# Designing a minibinder for an Actinomycetes NUDIX protein

The target is a NUDIX domain-containing protein from Actinomycetes, possibly a single domain of it.

Target sequence: MARGAVGIEVIARAVVRTPDGLLLARMRGADWWFLPGGHVEPGEPVVAALVRELGEELGLTVPAPAMIGTVESAYVDDGQQRHEVNLVFAVDVADGEFVALEPHLEFGVVPVEALGDVEIRPATLGRAVRAWLDDARPFAVVLPAGQTA

Starting minibinder: QSIKKLMKILINKLDMFVKKYGVDVDIDELREAAEEGEDYEKVAEKMKEILSKIDPSDEDKDVVENFMELVEELQEEAGGEEGEEEEEEEEEEQ

Predicted complex (target, then binder):
Amino acid sequence: MARGAVGIEVIARAVVRTPDGLLLARMRGADWWFLPGGHVEPGEPVVAALVRELGEELGLTVPAPAMIGTVESAYVDDGQQRHEVNLVFAVDVADGEFVALEPHLEFGVVPVEALGDVEIRPATLGRAVRAWLDDARPFAVVLPAGQTA
Amino acid sequence: QSIKKLMKILINKLDMFVKKYGVDVDIDELREAAEEGEDYEKVAEKMKEILSKIDPSDEDKDVVENFMELVEELQEEAGGEEGEEEEEEEEEEQ
């Protein structure tokens, strides 16, 4: 059993809606985006992790986030196997105000009609979010049973 | 208005550091000063004073340093409303 180095990561993610579009994150210098959020810590409820991470990263106050779906993903990052379960919430920021509080992250607001012009990773999450914006149907995307994480 | 909202966001982040590192300070006084809309430059200066009392862990060093820069930028913006002339003087001295 050589899986001792691979853990399962539970990540709280937010579709952050502003008047001008979705607020997305990227690592400084990257050409692809991801949903703001972060790891759920041991003993921490998922919604608490979301509120904490959005406060830490963006200074947002997050009233009543609504869970909208889940996305399981697995990938190799710099030679390391990763296995994530993303719990995804909708968050509305009516005044569009935020502060980039994490020096290694960049944030941008992408108009909904321009989401097809940017890369959101993981791609399965990006597709699920775009579909959700169109029809508001909750989503659940999981790995096929025969796929190793 | 924008300055007030941004200042409140920064004060909330400061409160997180204060609680994490056990700094003995009354954050509510700072919140009240920001809400009243008085001298934001002095509020920012007080925030910098509080931040200087924190000896951040290795994990937090970059975030605290970045946060100090954000407070300094907002302090300058608050003074810039009054001090366009001060900014011009600084540029002339260069």

Every structure and outcome here is a computer prediction, with nothing measured in the lab.

## Trial 1: Val63→Asp

Val63→Asp ranks lower than the starting design, which remains the incumbent. In the binder's fourth helix, Val63 rests against the target's Pro103, but with aspartate the complex can no longer be placed reliably. A carboxylate is probably a poor neighbor for a nonpolar proline ring, especially with the target's acidic Glu102 next door.

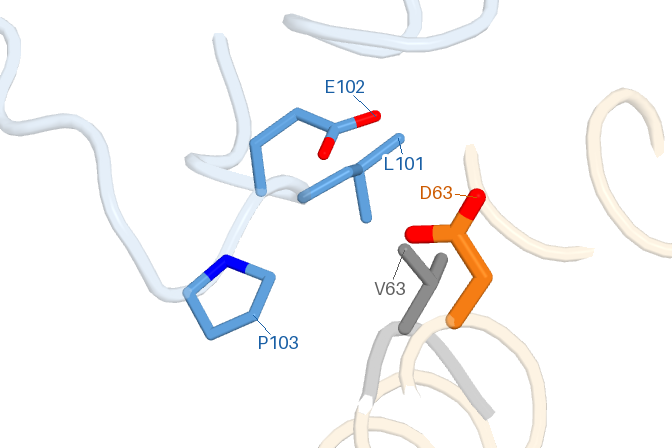
Val63→Asp near the target's Leu101, Glu102 and Pro103, with the old side chain in gray, the new one in orange and target residues in blue. The close-ups each come from a single predicted structure, whose polar contacts are dashed; some don't hold up in repeat predictions, and the text doesn't count them.

## Trial 2: Asp62→Asn

With Asp62→Asn, the design ranks lower. Asp62, also in helix 4, only grazes the target's Pro103, yet the variant has no dependable predicted binding mode. Asparagine keeps the shape and removes the charge, so the charge may matter, though so faint a contact does not explain why.

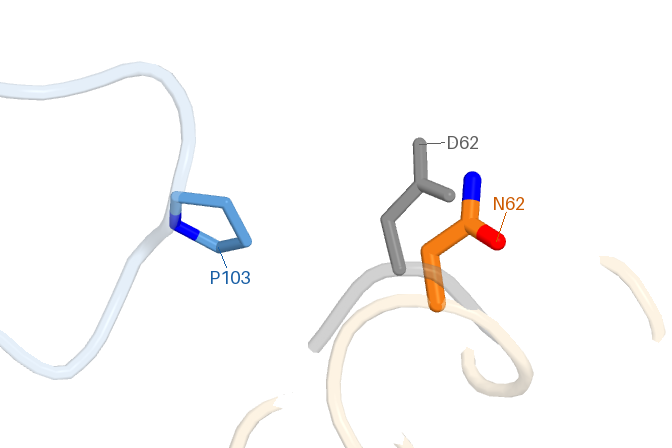
Asp62→Asn beside the target's Pro103.

## Trial 3: Lys5→Arg

Lys5→Arg ranks below the incumbent. From the binder's first helix, Lys5 forms a salt bridge with the target's Asp95 and lies along Glu97. Arginine is also positive, but it leaves the binder's placement uncertain. Charge alone seems insufficient here, and the broad guanidinium group may fit less well than lysine's compact tip.

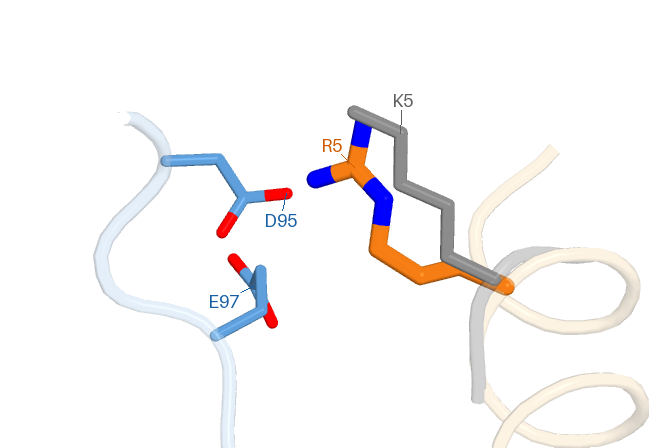
Lys5→Arg with the target's Asp95 and Glu97.

## Trial 4: Val63→Thr + Asn66→Phe

Val63→Thr + Asn66→Phe ranks far higher, and the pair becomes the new incumbent. Both original residues lean on the target's Pro103. Now Thr63 makes a hydrogen bond to Glu102, while Phe66 spreads across Leu101, Glu102 and Pro103. The binder's Lys13 also gains a salt bridge to Glu102.

Threonine adds a hydroxyl to a valine-like shape, and phenylalanine offers a wide nonpolar face to the target's loop. Both are plausible contributors, but their shares cannot be separated.

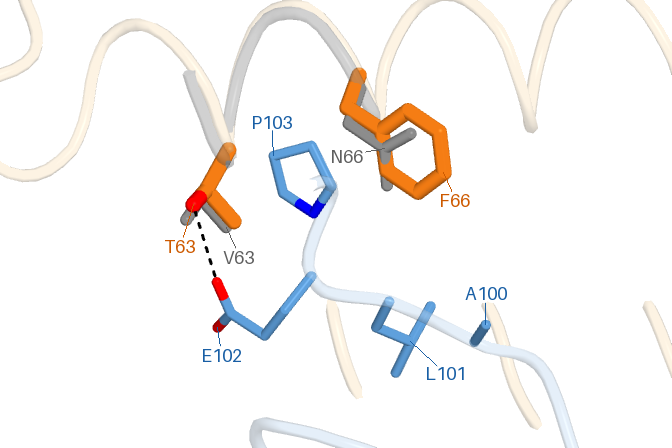
Val63→Thr + Asn66→Phe along the target's Ala100, Leu101, Glu102 and Pro103.

## Trial 5: Lys13→Asn + Phe67→Gln

The combination Lys13→Asn + Phe67→Gln ranks lower. Lys13, in helix 1, touches the target's Leu101, bridges to Glu102 and hydrogen-bonds to the backbone of Glu56. The shorter, neutral asparagine keeps only Leu101, and the binder's Met16 also loses touch with the target's Gly55.

In helix 4, Phe67 has no consistent target contact, and glutamine merely brushes Leu101. The losses at position 13 are a tempting explanation, but removing Phe67 could also disturb the binder's own packing.

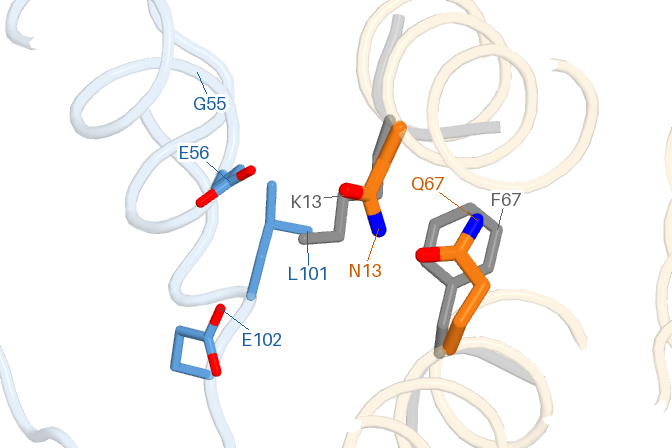
Lys13→Asn + Phe67→Gln near the target's Gly55, Glu56, Leu101 and Glu102.

## Trial 6: Phe66→Gly

Phe66→Gly ranks far lower. The ring that covers the target's Leu101, Glu102 and Pro103 is gone, and no trustworthy arrangement of the complex emerges. This suggests that Phe66 is an anchor, although glycine also tends to destabilize helices and may do harm in both ways.

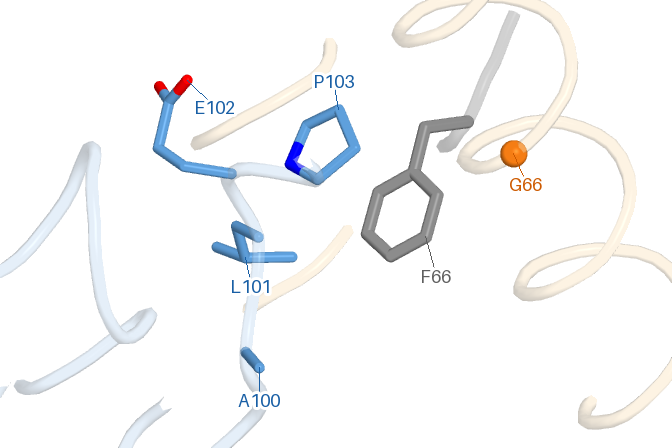
Phe66→Gly beside the target's Ala100, Leu101, Glu102 and Pro103.

## Trial 7: Gln1→Ile

Gln1→Ile ranks far higher and joins Thr63 and Phe66 in the incumbent. At the binder's N-terminus, just ahead of helix 1, glutamine makes no lasting contact, whereas isoleucine settles against the target's Glu97. Glutamate has a nonpolar stem beneath its charged tip, and covering that stem may help secure this end of the binder.

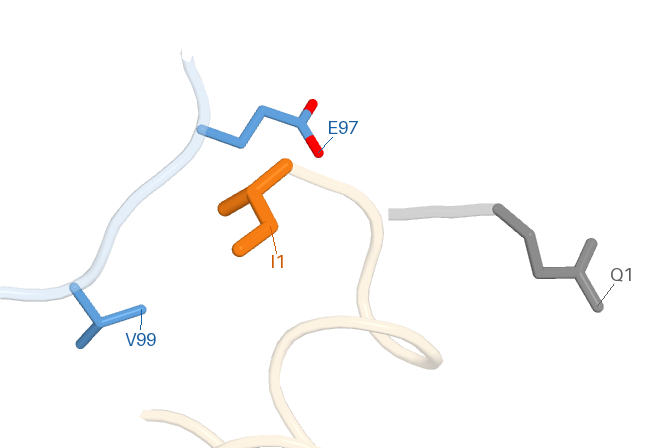
Gln1→Ile near the target's Glu97 and Val99, with the old binder overlaid on the new pose.

## Trial 8: Asp62→Glu + Leu70→Glu

Together, Asp62→Glu + Leu70→Glu rank far below the incumbent. Asp62 by now sits against the target's His104, and its longer replacement meets Pro103 instead. Farther along helix 4, Leu70 lightly touches Ala100 and Leu101, while Glu70 just reaches Val99. A new charge beside these nonpolar target residues could be costly, but this trial alone cannot assign the loss to either substitution.

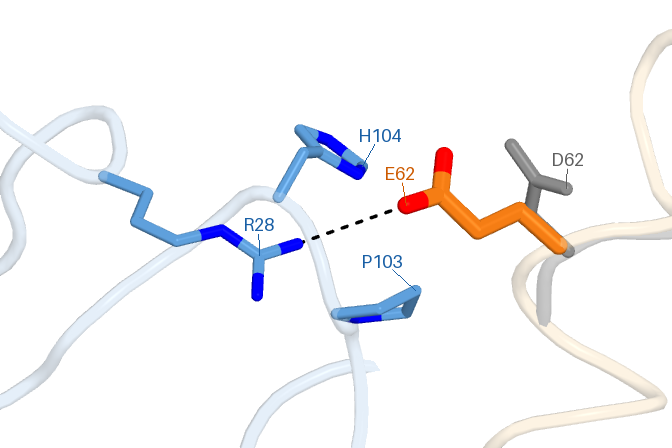
Asp62→Glu with the target's Arg28, Pro103 and His104.

## Trial 9: Lys5→Met + Met16→Leu

Lys5→Met + Met16→Leu also ranks far lower. In the incumbent, Lys5 forms salt bridges with both Asp95 and Glu97 of the target. Methionine stays against Glu97 but, being uncharged, can make neither bridge.

Farther along helix 1, Met16 lies over the target's Gly55 and Glu56, and the shorter, branched leucine retains only Glu56. Each substitution gives something up, so either or both may be responsible.

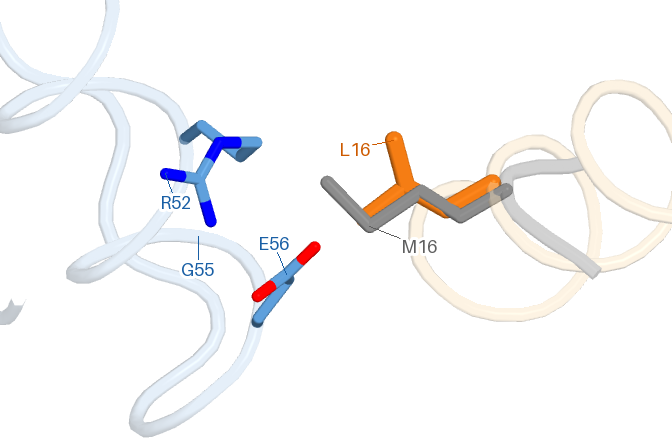
Met16→Leu against the target's Arg52, Gly55 and Glu56.

## Trial 10: Leu70→Met

Leu70→Met ranks about level with the incumbent and is not carried forward. Methionine trades leucine's glancing contacts with the target's Ala100 and Leu101 for fuller contact with Leu101. The two side chains are nonpolar and similar in size, and either appears adequate here.

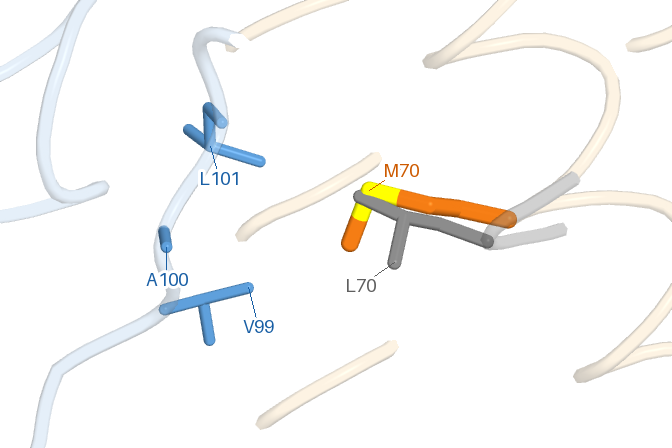
Leu70→Met near the target's Val99, Ala100 and Leu101.

## Trial 11: Asp62→Glu

On its own, Asp62→Glu leaves the ranking essentially unchanged, so Asp62 stays. Glutamate keeps the negative charge and makes a hydrogen bond to the target's His104, which aspartate already touches.

This clarifies trial 8. Since Glu62 is tolerated alone, the large drop there probably comes from Leu70→Glu, either by itself or through the combination.

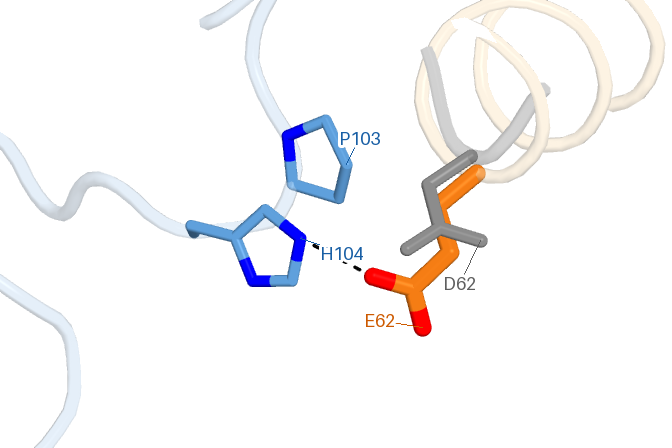
Asp62→Glu beside the target's Pro103 and His104.

## Trial 12: Lys5→Pro

The Lys5→Pro variant ranks lower. Proline still touches the target's Glu97, but the salt bridges to Asp95 and Glu97 disappear, and a new contact between the binder's Ile9 and the target's Phe98 does not compensate. The missing charge is a likely cause, and proline's rigid backbone may also alter the start of helix 1.

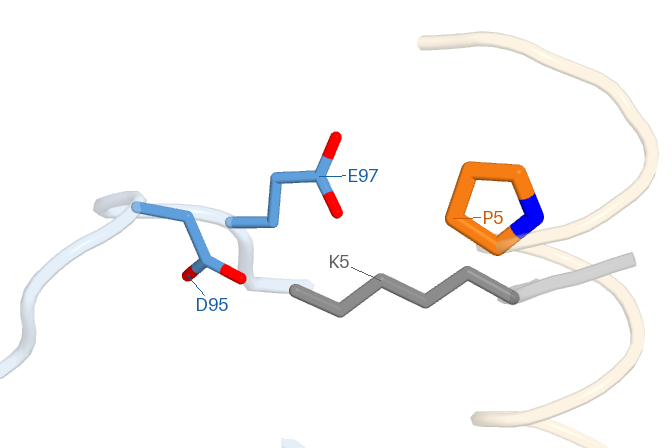
Lys5→Pro with the target's Asp95 and Glu97.

## Trial 13: Ile1→Leu

Ile1→Leu ranks neither clearly higher nor lower, and the incumbent keeps Ile1. Leucine rests on the target's Glu97 just as isoleucine does. This position seems to need a nonpolar side chain of about this size, wherever it branches.

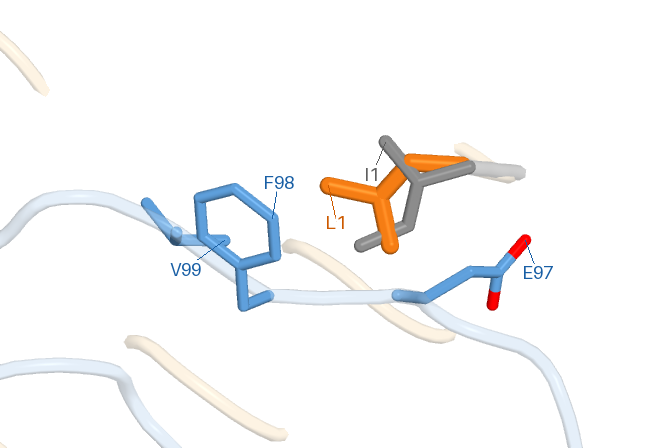
Ile1→Leu near the target's Glu97, Phe98 and Val99.

## Trial 14: Thr63→Tyr + Leu70→Val

With Thr63→Tyr + Leu70→Val, the design ranks far lower. Tyrosine lies across the target's Glu102 and Pro103 but lacks threonine's hydrogen bond to Glu102, perhaps because its hydroxyl sits much farther from the backbone. The smaller valine loses Leu70's light contacts with Ala100 and Leu101 and is also less suited to a helix. Neither substitution can be singled out as the cause.

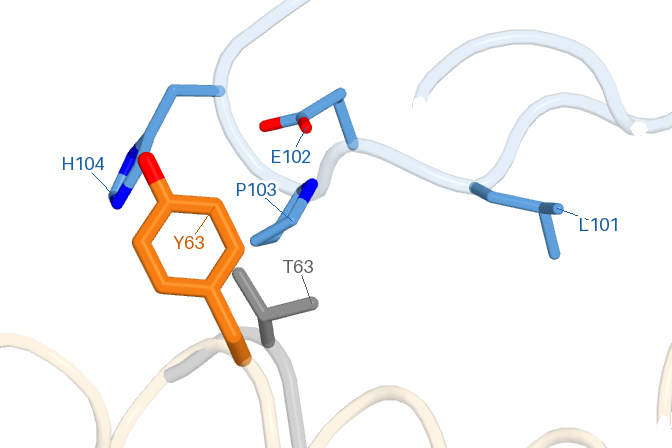
Thr63→Tyr against the target's Leu101, Glu102, Pro103 and His104.

## Trial 15: Lys13→Arg

Lys13→Arg ranks higher and is carried forward as the new incumbent. Arginine keeps the contact with the target's Leu101 and lies against Glu56, but shows neither lysine's salt bridge to Glu102 nor its hydrogen bond to the Glu56 backbone.

These contacts do not readily explain the gain. Arginine's longer, flatter side chain may fill the space better while keeping a positive charge near the two glutamates.

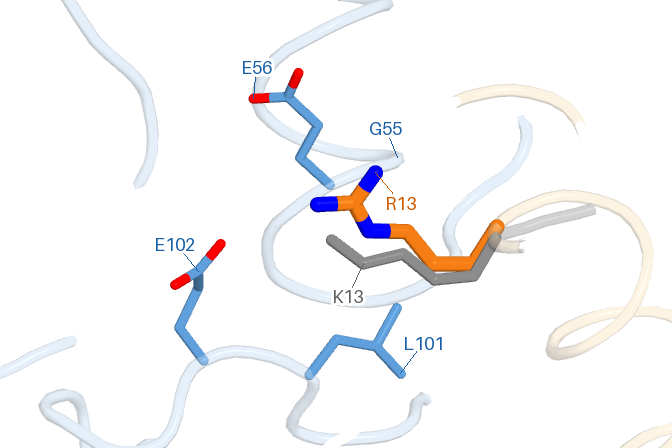
Lys13→Arg among the target's Gly55, Glu56, Leu101 and Glu102.

## Trial 16: Met16→Phe

Met16→Phe ranks far below the incumbent. Methionine now stretches over Arg52, Gly55 and Glu56 on a target helix, whereas phenylalanine only skims Glu56. In the binder's helix 4, Asp62 also loses a hydrogen bond to His104, and Thr63 no longer fits snugly against Glu102. The rigid ring probably cannot follow the surface as methionine does, and may shift the whole binder.

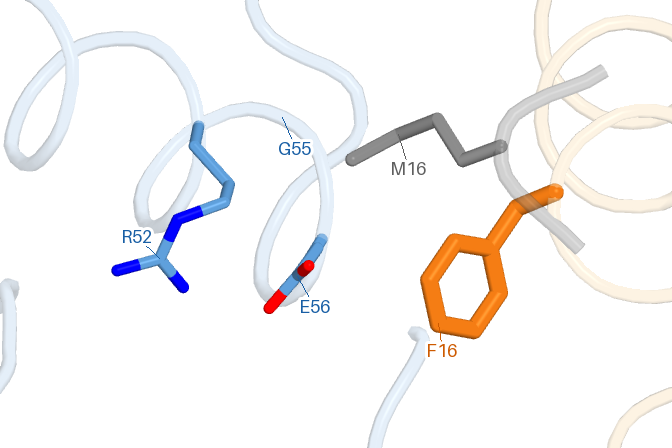
Met16→Phe facing the target's Arg52, Gly55 and Glu56.

## Trial 17: Ile1→Glu

Ile1→Glu ranks lower. Glutamate gives up isoleucine's contact with the target's Glu97, plausibly because like charges repel. The binder also loses Lys5's salt bridge to Glu97, Leu6's contact with Val99 and Asp62's hydrogen bond to His104. Its Phe67 and Leu70 move into contact with the target's Leu101, but that does not offset the losses.

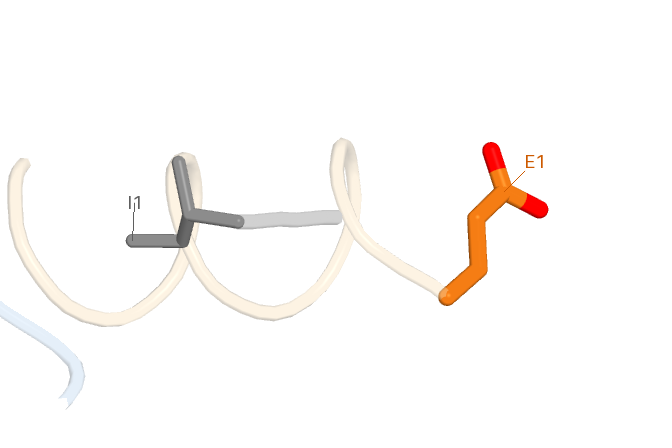
Ile1→Glu with the old binder overlaid on the new pose and no target residue near enough to draw.

## Trial 18: Glu82→Gly

Glu82→Gly ranks much the same as the incumbent and is not kept. The position lies in a loop in the binder's acidic tail, where neither residue makes a persistent target contact, which probably explains the indifference.

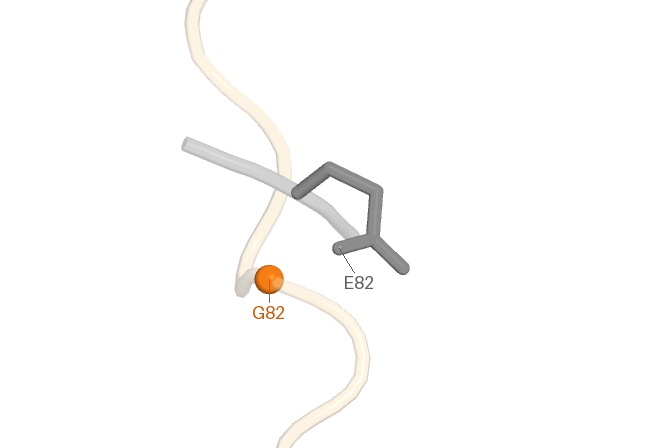
Glu82→Gly, with no target residue close enough to appear.

## The best design

The best design is the incumbent from trial 15, carrying Gln1→Ile + Lys13→Arg + Val63→Thr + Asn66→Phe. It ranks far higher than the start, and its interface is predicted with confidence.

Final sequence: ISIKKLMKILINRLDMFVKKYGVDVDIDELREAAEEGEDYEKVAEKMKEILSKIDPSDEDKDTVEFFMELVEELQEEAGGEEGEEEEEEEEEEQ

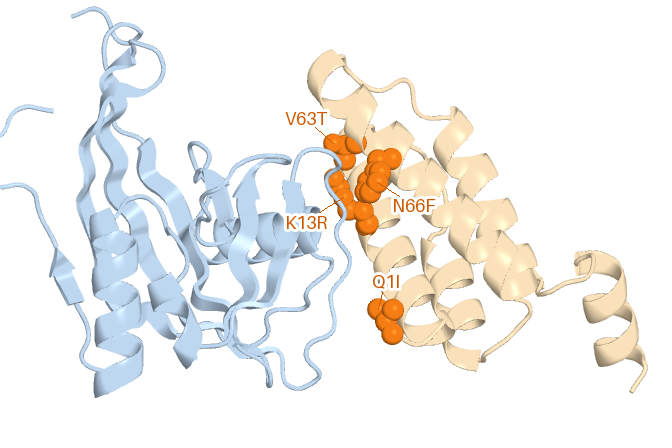
The whole final complex, with the target in pale blue, the binder in pale orange and side chains that differ from the start as orange spheres.

## What this target wants from a binder

The predictions favor a binder that lines the target's loop from Asp95 to His104 and also reaches the helix bearing Arg52, Gly55 and Glu56.

At the binder's N-terminal end, they favor isoleucine or leucine at position 1 against the target's Glu97, and lysine at 5 to pair with Asp95 and Glu97. Leu6 and Ile9, never varied here, provide nonpolar contact with the target's Val99, and Ile9 also meets Gly59. Arginine is preferred at 13, between Glu56 and Leu101, and flexible methionine at 16, along the target helix.

In helix 4, they favor phenylalanine at 66 over the target's Leu101, Glu102 and Pro103, together with a small hydrogen-bonding threonine at 63 for Glu102. Either acidic residue serves at 62, beside His104, and either leucine or methionine at 70.

The predictions argue against negative charge at 1, 63 and probably 70, as well as arginine or proline at 5, phenylalanine at 16, asparagine at 62 and glycine at 66. Although the site is rich in acidic residues, the favored binder meets it largely with well-fitted nonpolar side chains, supported by a few well-placed charges and hydrogen bonds.